# A minibinder interface with ATP synthase assembly factor 1

The target was ATP synthase mitochondrial F1 complex assembly factor 1 from Pelagomonadales, possibly represented by just one of its domains.

Target sequence: MLPRGGPRRLGDIVKLPLLKRETKDRIGEIWKGYHENRTNAVGRAVEAHHASMLLERAIPAPTFLFPVHREGGHFMLLSQFQKNHVLFTYLEDFKKNPAFARPRLTLALHDDLAKDKGIVLLRGDIEPMLSKPESDHLITQLFDTYLVASRYFAPTTGPLNFTQSPHTFDHDAYLRAYPRRPM

Starting minibinder, 65 residues: MSDFEDLNDAALVQLLLRKYNGNKGSWFQQQLEYQEERRRRRRRRRSSLSEEDREALRRYRYFYD

Folding the sequences together gives this model.
Amino acid sequence: MLPRGGPRRLGDIVKLPLLKRETKDRIGEIWKGYHENRTNAVGRAVEAHHASMLLERAIPAPTFLFPVHREGGHFMLLSQFQKNHVLFTYLEDFKKNPAFARPRLTLALHDDLAKDKGIVLLRGDIEPMLSKPESDHLITQLFDTYLVASRYFAPTTGPLNFTQSPHTFDHDAYLRAYPRRPM
Amino acid sequence: MSDFEDLNDAALVQLLLRKYNGNKGSWFQQQLEYQEERRRRRRRRRSSLSEEDREALRRYRYFYD
Repeated sequence: MLPRGGPRRLGDIVKLPLLKRETKDRIGEIWKGYHENRTNAVGRAVEAHHASMLLERAIPAPTFLFPVHREGGHFMLLSQFQKNHVLFTYLEDFKKNPAFARPRLTLALHDDLAKDKGIVLLRGDIEPMLSKPESDHLITQLFDTYLVASRYFAPTTGPLNFTQSPHTFDHDAYLRAYPRRPM
Repeated sequence: MSDFEDLNDAALVQLLLRKYNGNKGSWFQQQLEYQEERRRRRRRRRSSLSEEDREALRRYRYFYD
């Protein structure tokens, strides 16, 4: 018997019967509004078919790299998918010892309302030293990278190439093309 | 000759994942449990929140915390 202690379900965060009474748009507003003032969390309401495509495209490409730009340079995060979760760890921590690479951003995609409302509720939990704007940008780039075909299938800079032909991955070209966070 | 010295980050990541693949599910589960324990710790601290913070939380009646 496995101990109870797994990740939170949506019903552990929200009073799901109350939320289900609302319209799709109102649910999105409620979810985003709850998270707006939290420095250690982000919330997104995602179209169900976008979340499905993300998770489907993650199966053959479950890992990728994402830069975080700061004054004077950047550092890399490694994204890793398993089921409906995405973990972001410092690439340098992972290279040193994968077992001790603590996540800096953890995403959970909750599909409880996908069938009835056409939305998936995304919760991101942020650890120091990532900021909320940095984490918001990472989530945007994760979806764009996996959903925009020219990025996902890019021959030397896409996540499919990163997994299936890693020796051909062009880090410098990828970094040059990466959309920086708006000021 | 010494091609491992030329491994880019993508190749190195894939190599390391294969090396640790037998513990992948356990590692991922452990990270999720670590994050949940940190969330529980933050929730306990929130019980001593300011009145302004408590009023903000009450406006979102759909949430447990």

The site on the target included a largely nonpolar surface around Phe94, Phe162 and Pro166, a more polar stretch of strands bearing Gln82 and Glu127, and an amino-terminal region extending to about Tyr34. The binder met these with its second helix, third helix and carboxy-terminal end, respectively.

All structures and binding outcomes described here came from computation, not measurement. In each trial, a script edited the incumbent, the best design up to that point.

## The binder's tail and central helices

Trial 1 changed glutamine 35 to alanine and aspartate 65 to histidine. The glutamine had rested against target Glu127, and the aspartate had formed a salt bridge with target Arg8. The variant scored above the starting design and became the incumbent. Binder Ala35 made only glancing contact, whereas His65 hydrogen-bonded to the target backbone at Gly11, Ile13 and Val14. A better-anchored tail may explain the gain, although neither edit was tested alone.

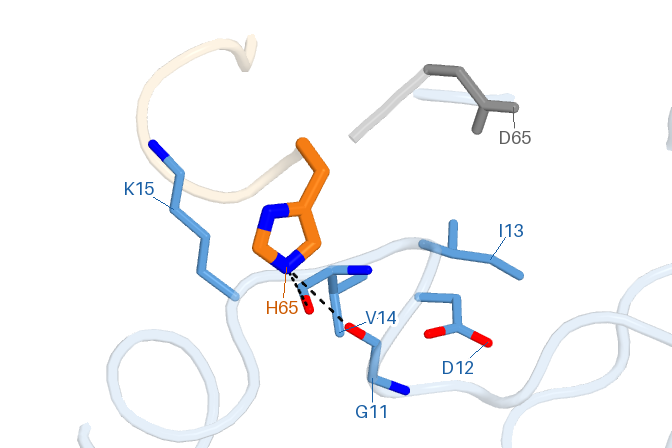
Aspartate 65 to histidine, with the old binder overlaid on the new pose: old side chain gray, new side chain orange, and target Gly11 to Lys15 blue. Throughout, dashed lines are the polar contacts of just the one model drawn; the discussion ignores those that don't recur across predictions.

Trial 2 combined glutamine 14 to leucine with phenylalanine 28 to alanine. The glutamine had hydrogen-bonded to target Thr63 and the Phe162 backbone, while the ring had covered strand residues from target Gln80 to Leu87. This design was predicted to bind more tightly, and both edits were kept. Binder Leu14 nestled among target Thr63, Phe162, Thr163 and Pro166, while Ala28 reached only target Gln82. Burying leucine plausibly repaid the lost hydrogen bonds, though removing the ring could also have contributed.

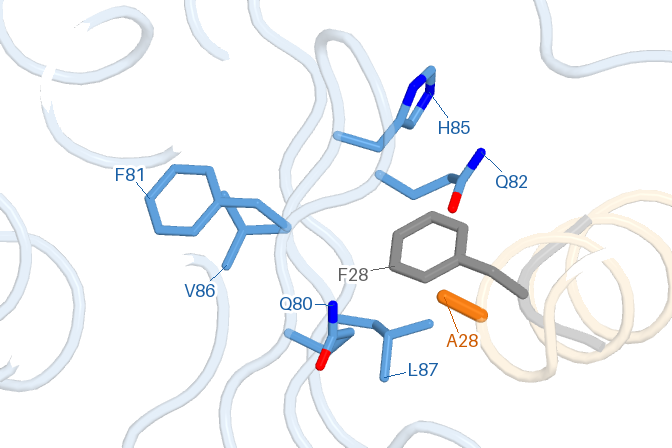
Phenylalanine 28 to alanine, beside target Gln80, Gln82, His85 and Leu87.

Trial 3 changed alanine 10 to glutamate, serine 26 to alanine and arginine 40 to phenylalanine. On the target, the alanine had touched Phe162, Pro166 and Phe169, the serine had hydrogen-bonded to Gln82, and the arginine to the Gly6 backbone. The set was predicted to be harmless but offered no gain, so the incumbent stayed. Binder Glu10 hydrogen-bonded to target His171 and Phe40 met the target's amino terminus, perhaps offsetting the lost bonds.

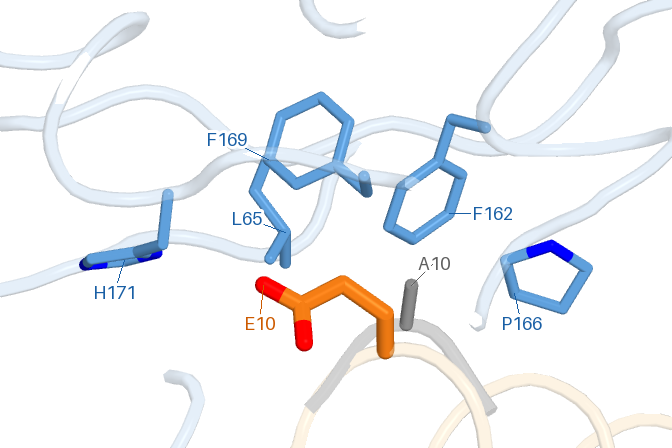
Alanine 10 to glutamate, with target Leu65, Phe162, Pro166, Phe169 and His171.

Trial 4 brought together glutamate 5 to glutamine, alanine 11 to tyrosine and leucine 14 to isoleucine. The glutamate had lacked a steady partner, the alanine had grazed target Pro166, and the leucine had filled the adjoining patch. The variant scored level with the incumbent and was set aside. Binder Tyr11 leaned on target Pro166 and Ile14 retained target Phe162 and Pro166, suggesting that another branched nonpolar side chain could serve at position 14.

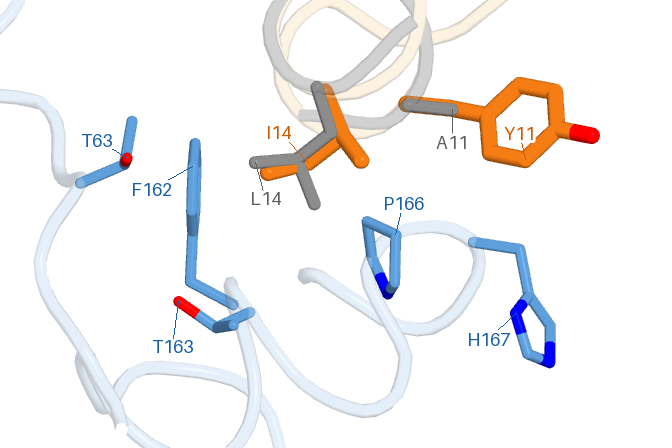
Leucine 14 to isoleucine and alanine 11 to tyrosine, near target Phe162, Pro166 and His167.

Trial 5 made a single edit, leucine 14 to alanine, at the contact with target Thr63, Phe162, Thr163 and Pro166. Predicted binding was far weaker, and the leucine stayed. Binder Ala14 had no lasting contact, and nearby Leu17 lost target Thr63. A methyl group was probably too short to reach the surface that leucine and isoleucine had covered.

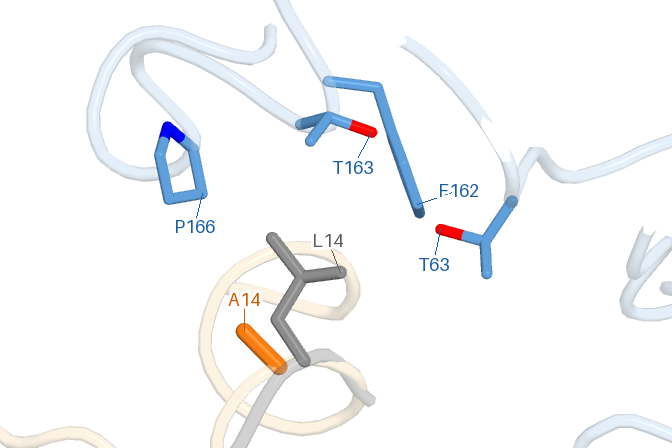
Leucine 14 to alanine, facing target Thr63, Phe162, Thr163 and Pro166.

Trial 6 paired aspartate 9 to threonine with glutamate 36 to arginine. The aspartate had touched target Leu91 and formed a salt bridge with Lys95; the glutamate had lain against target Pro7. The pair scored below the incumbent and was dropped. Binder Thr9 only brushed the target, while Arg36 hydrogen-bonded to the backbone of target Gly6. The lost salt bridge was a likely cost, but extra positive charge on an arginine-rich helix may also have mattered.

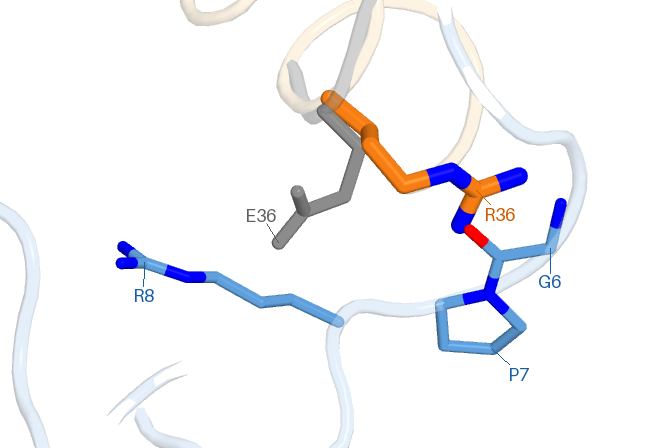
Glutamate 36 to arginine, alongside target Gly6, Pro7 and Arg8.

Trial 7 changed leucine 17 to phenylalanine and glutamate 36 to valine. The leucine had contacted target Thr63 and Phe94, and the glutamate target Pro7. Predicted binding hardly moved, and neither edit was kept. The ring additionally reached target Leu78 and Gln80, but binder Leu14 lost target Phe162, so the added bulk may simply have traded one contact for another.

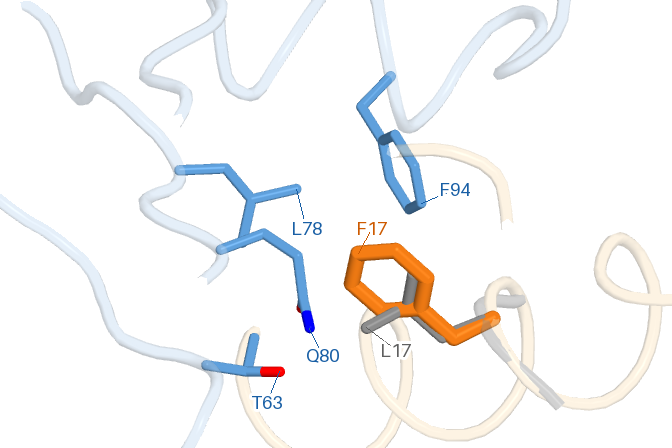
Leucine 17 to phenylalanine, among target Thr63, Leu78, Gln80 and Phe94.

## The Ile30 patch and the target's strands

Trial 8 combined phenylalanine 63 to leucine with tyrosine 64 to phenylalanine. Binder Phe63 had occupied a nonpolar patch of target Ile13, Val14, Ile30, Trp31 and Tyr34, while the tyrosine had run along target Asp12 to Lys15. The design scored about the same, leaving the incumbent in place. Binder Phe64 took over the patch, and Leu63 moved to target Leu18, Leu19 and Ile30. The tail had apparently slipped by one residue, preserving similar packing.

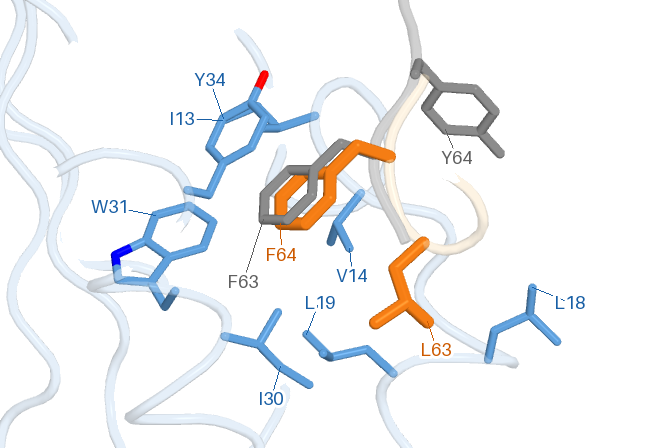
Phenylalanine 63 to leucine and tyrosine 64 to phenylalanine, with target Ile13, Leu18, Ile30 and Tyr34.

In trial 9, the edits were asparagine 8 to glutamate and arginine 39 to asparagine. The old asparagine had hydrogen-bonded to the backbone of target Pro166, and the arginine had paired with target Asp125 while lying near target Arg8. Together they were predicted to be harmless, and were not retained. Neither new side chain engaged the target appreciably; relief of repulsion from Arg8 may have balanced the lost bonds.

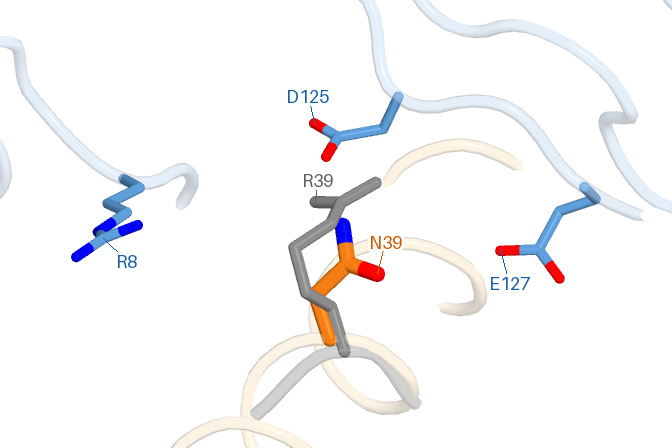
Arginine 39 to asparagine, near target Arg8, Asp125 and Glu127.

Trial 10 changed only glutamine 29 to glutamate, at a contact with target Gln82. The edit was predicted to be helpful and was carried forward. Binder Glu29 still touched only that residue, and small rearrangements elsewhere gave no clear explanation. Negative charge might have suited this strongly positive helix.

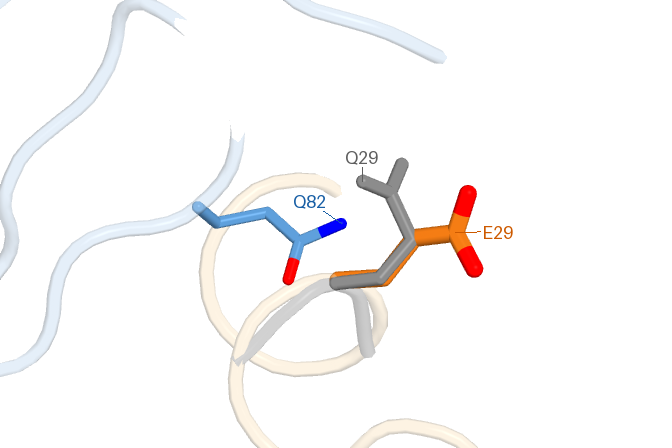
Glutamine 29 to glutamate, next to target Gln82.

## The target's Pro166 edge and amino-terminal region

Trial 11 paired alanine 11 to leucine with arginine 18 to isoleucine. The alanine had skimmed target Pro166, and the arginine had made no stable target contact. The variant scored far below the incumbent and was discarded. Binder Leu11 reached target Pro166 and His167, Ile18 remained unengaged, and Leu14 lost target Phe162. These contacts did not explain so large a drop. Since tyrosine had been tolerated at position 11, bulk alone seemed an unlikely cause, and Arg18 may have mattered indirectly.

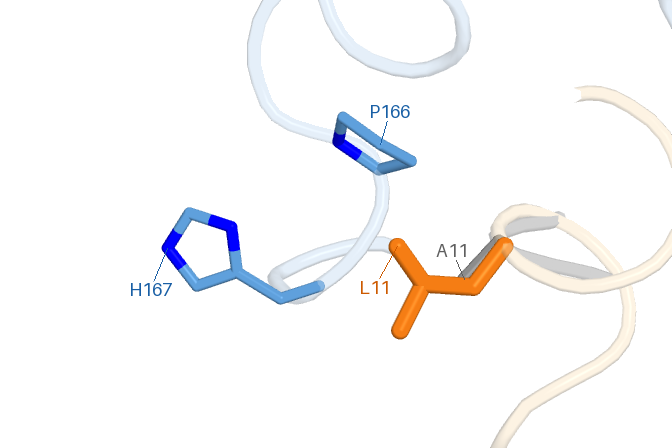
Alanine 11 to leucine, beside target Pro166 and His167.

Trial 12 changed glutamate 36 to lysine, arginine 40 to histidine and phenylalanine 63 to leucine. On the target, the glutamate had lain along Gly6 to Arg8, the arginine had brushed Arg4 to Gly6, and the ring had filled the Ile30 patch. This combination was predicted to bind far more weakly and was rejected. Binder Lys36 kept only target Gly6, His40 found no partner, and Leu63 shifted as in trial 8. Charge reversal near target Arg8 was one possible cause, consistent with trial 6 and the tolerated valine of trial 7.

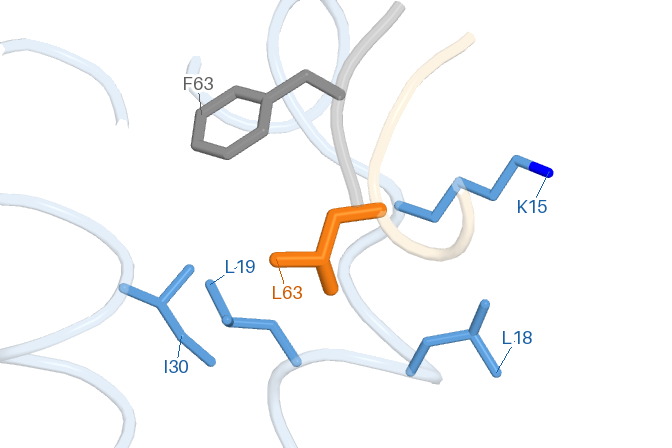
Phenylalanine 63 to leucine, with the old binder overlaid on the new pose and target Lys15, Leu18, Leu19 and Ile30 drawn.

Trial 13 combined arginine 40 to methionine with phenylalanine 63 to leucine, again altering the light contact near target Gly6 and the ring in the Ile30 patch. The pair was predicted to be very harmful, and the incumbent stood. Neither new residue held a steady contact, suggesting that the tail had left one seat without finding another. Losing binder Arg40 may have contributed, although its replacement had been tolerated in trial 3.

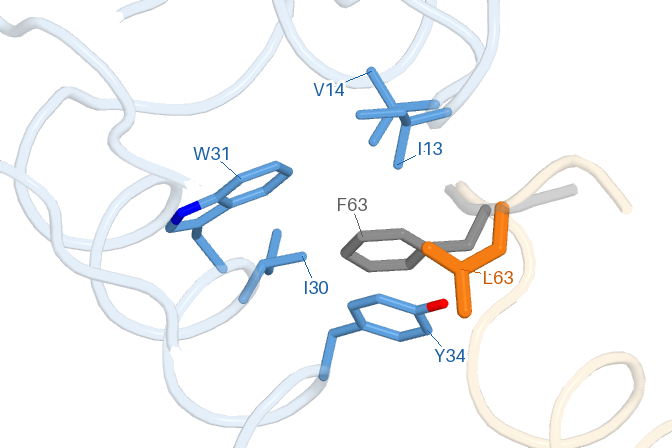
Phenylalanine 63 to leucine, with target Ile13, Val14, Ile30, Trp31 and Tyr34.

Trial 14 tested tyrosine 64 to phenylalanine alone, where the tyrosine had lain along target Asp12 to Lys15. It scored on a par with the incumbent and was not adopted. Binder Phe64 entered the Ile30 patch, and Phe63 took over from Tyr62 in backbone pairing with target Lys15. The two tail arrangements thus appeared roughly equivalent.

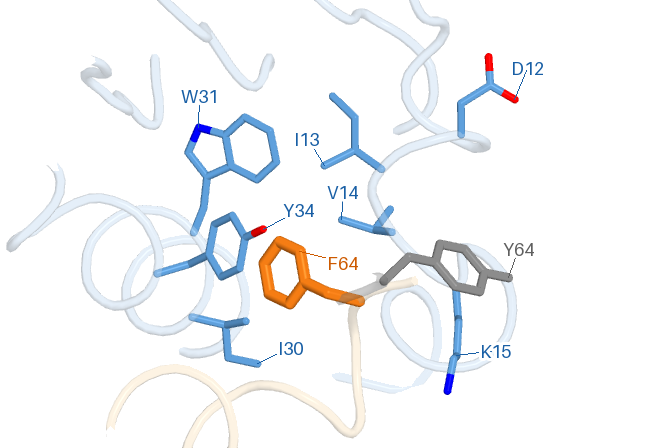
Tyrosine 64 to phenylalanine, with target Asp12 to Lys15, Ile30, Trp31 and Tyr34.

Trial 15 changed leucine 16 to lysine, arginine 41 to glutamate and phenylalanine 63 to leucine. The old leucine had touched target Phe94 and Lys95, the arginine had lacked a steady partner, and the ring had sat in the Ile30 patch. The design scored above the incumbent and replaced it. Binder Lys16 preserved the packing and added a hydrogen bond to the backbone of target Lys95. Binder Leu63 settled against target Leu18, Leu19 and Ile30, pairing its backbone with that of Lys15. Given the mixed history of Leu63, the gain may have come from the lysine's new bond or from Glu41, which made no lasting contact but reduced its helix's positive charge.

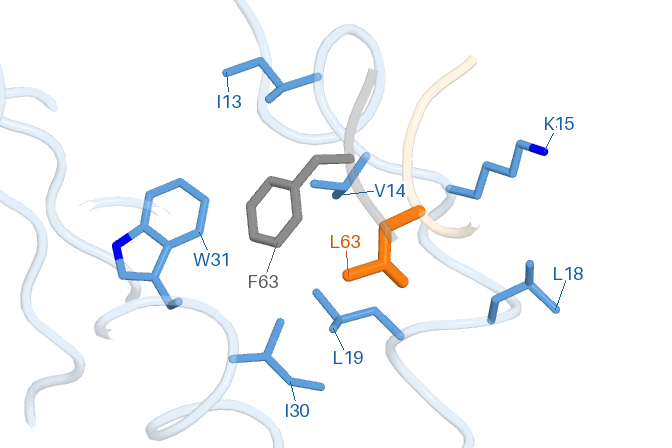
Phenylalanine 63 to leucine, among target Lys15, Leu18, Leu19, Ile30 and Trp31.

Trial 16 changed alanine 56 to threonine, at a contact with target Tyr34. Predicted binding was essentially unchanged, and the alanine stayed. Threonine touched the same ring, its extra atoms apparently adding little.

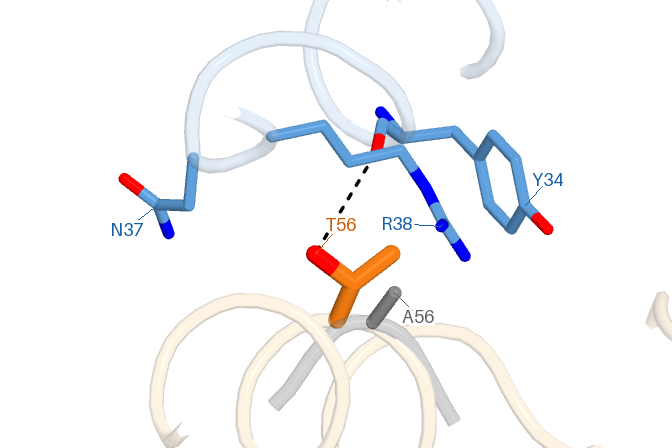
Alanine 56 to threonine, near target Tyr34, Asn37 and Arg38.

## The interface as a whole

The best design came from trial 15 and also carried the edits of trials 1, 2 and 10. It scored far above the start, with a confidently predicted interface.

Final sequence: MSDFEDLNDAALVLLKLRKYNGNKGSWAEQQLEYAEERRRERRRRRSSLSEEDREALRRYRYLYH

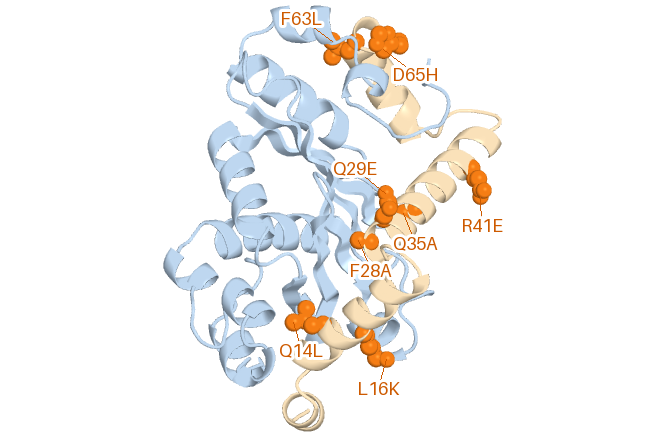
The final complex, with the target pale blue, the binder pale orange and side chains that differ from the start as orange spheres.

The predictions most clearly favored a sizeable nonpolar side chain at binder position 14, against target Phe162 and Pro166. Nearby, the best design used Asp9 to pair with target Lys95, and Val13, Lys16, Leu17 and Trp27 to cover target Phe94. On the third helix, the predictions favored glutamate at 29 and accommodated alanines at 28 and 35, while Arg39 and Arg42 met target Asp125 and Glu127. At the tail, they favored a nonpolar residue at 63 or 64 against target Ile30, accompanied by hydrogen bonds to the target backbone, such as those from His65.

The clearest thing to avoid was shrinking position 14 to alanine. With less certainty, because the edits came in groups, the predictions also disfavored losing the Asp9 salt bridge, placing positive charge at 36, combining Leu11 with Ile18, and replacing Arg40 and Phe63 together.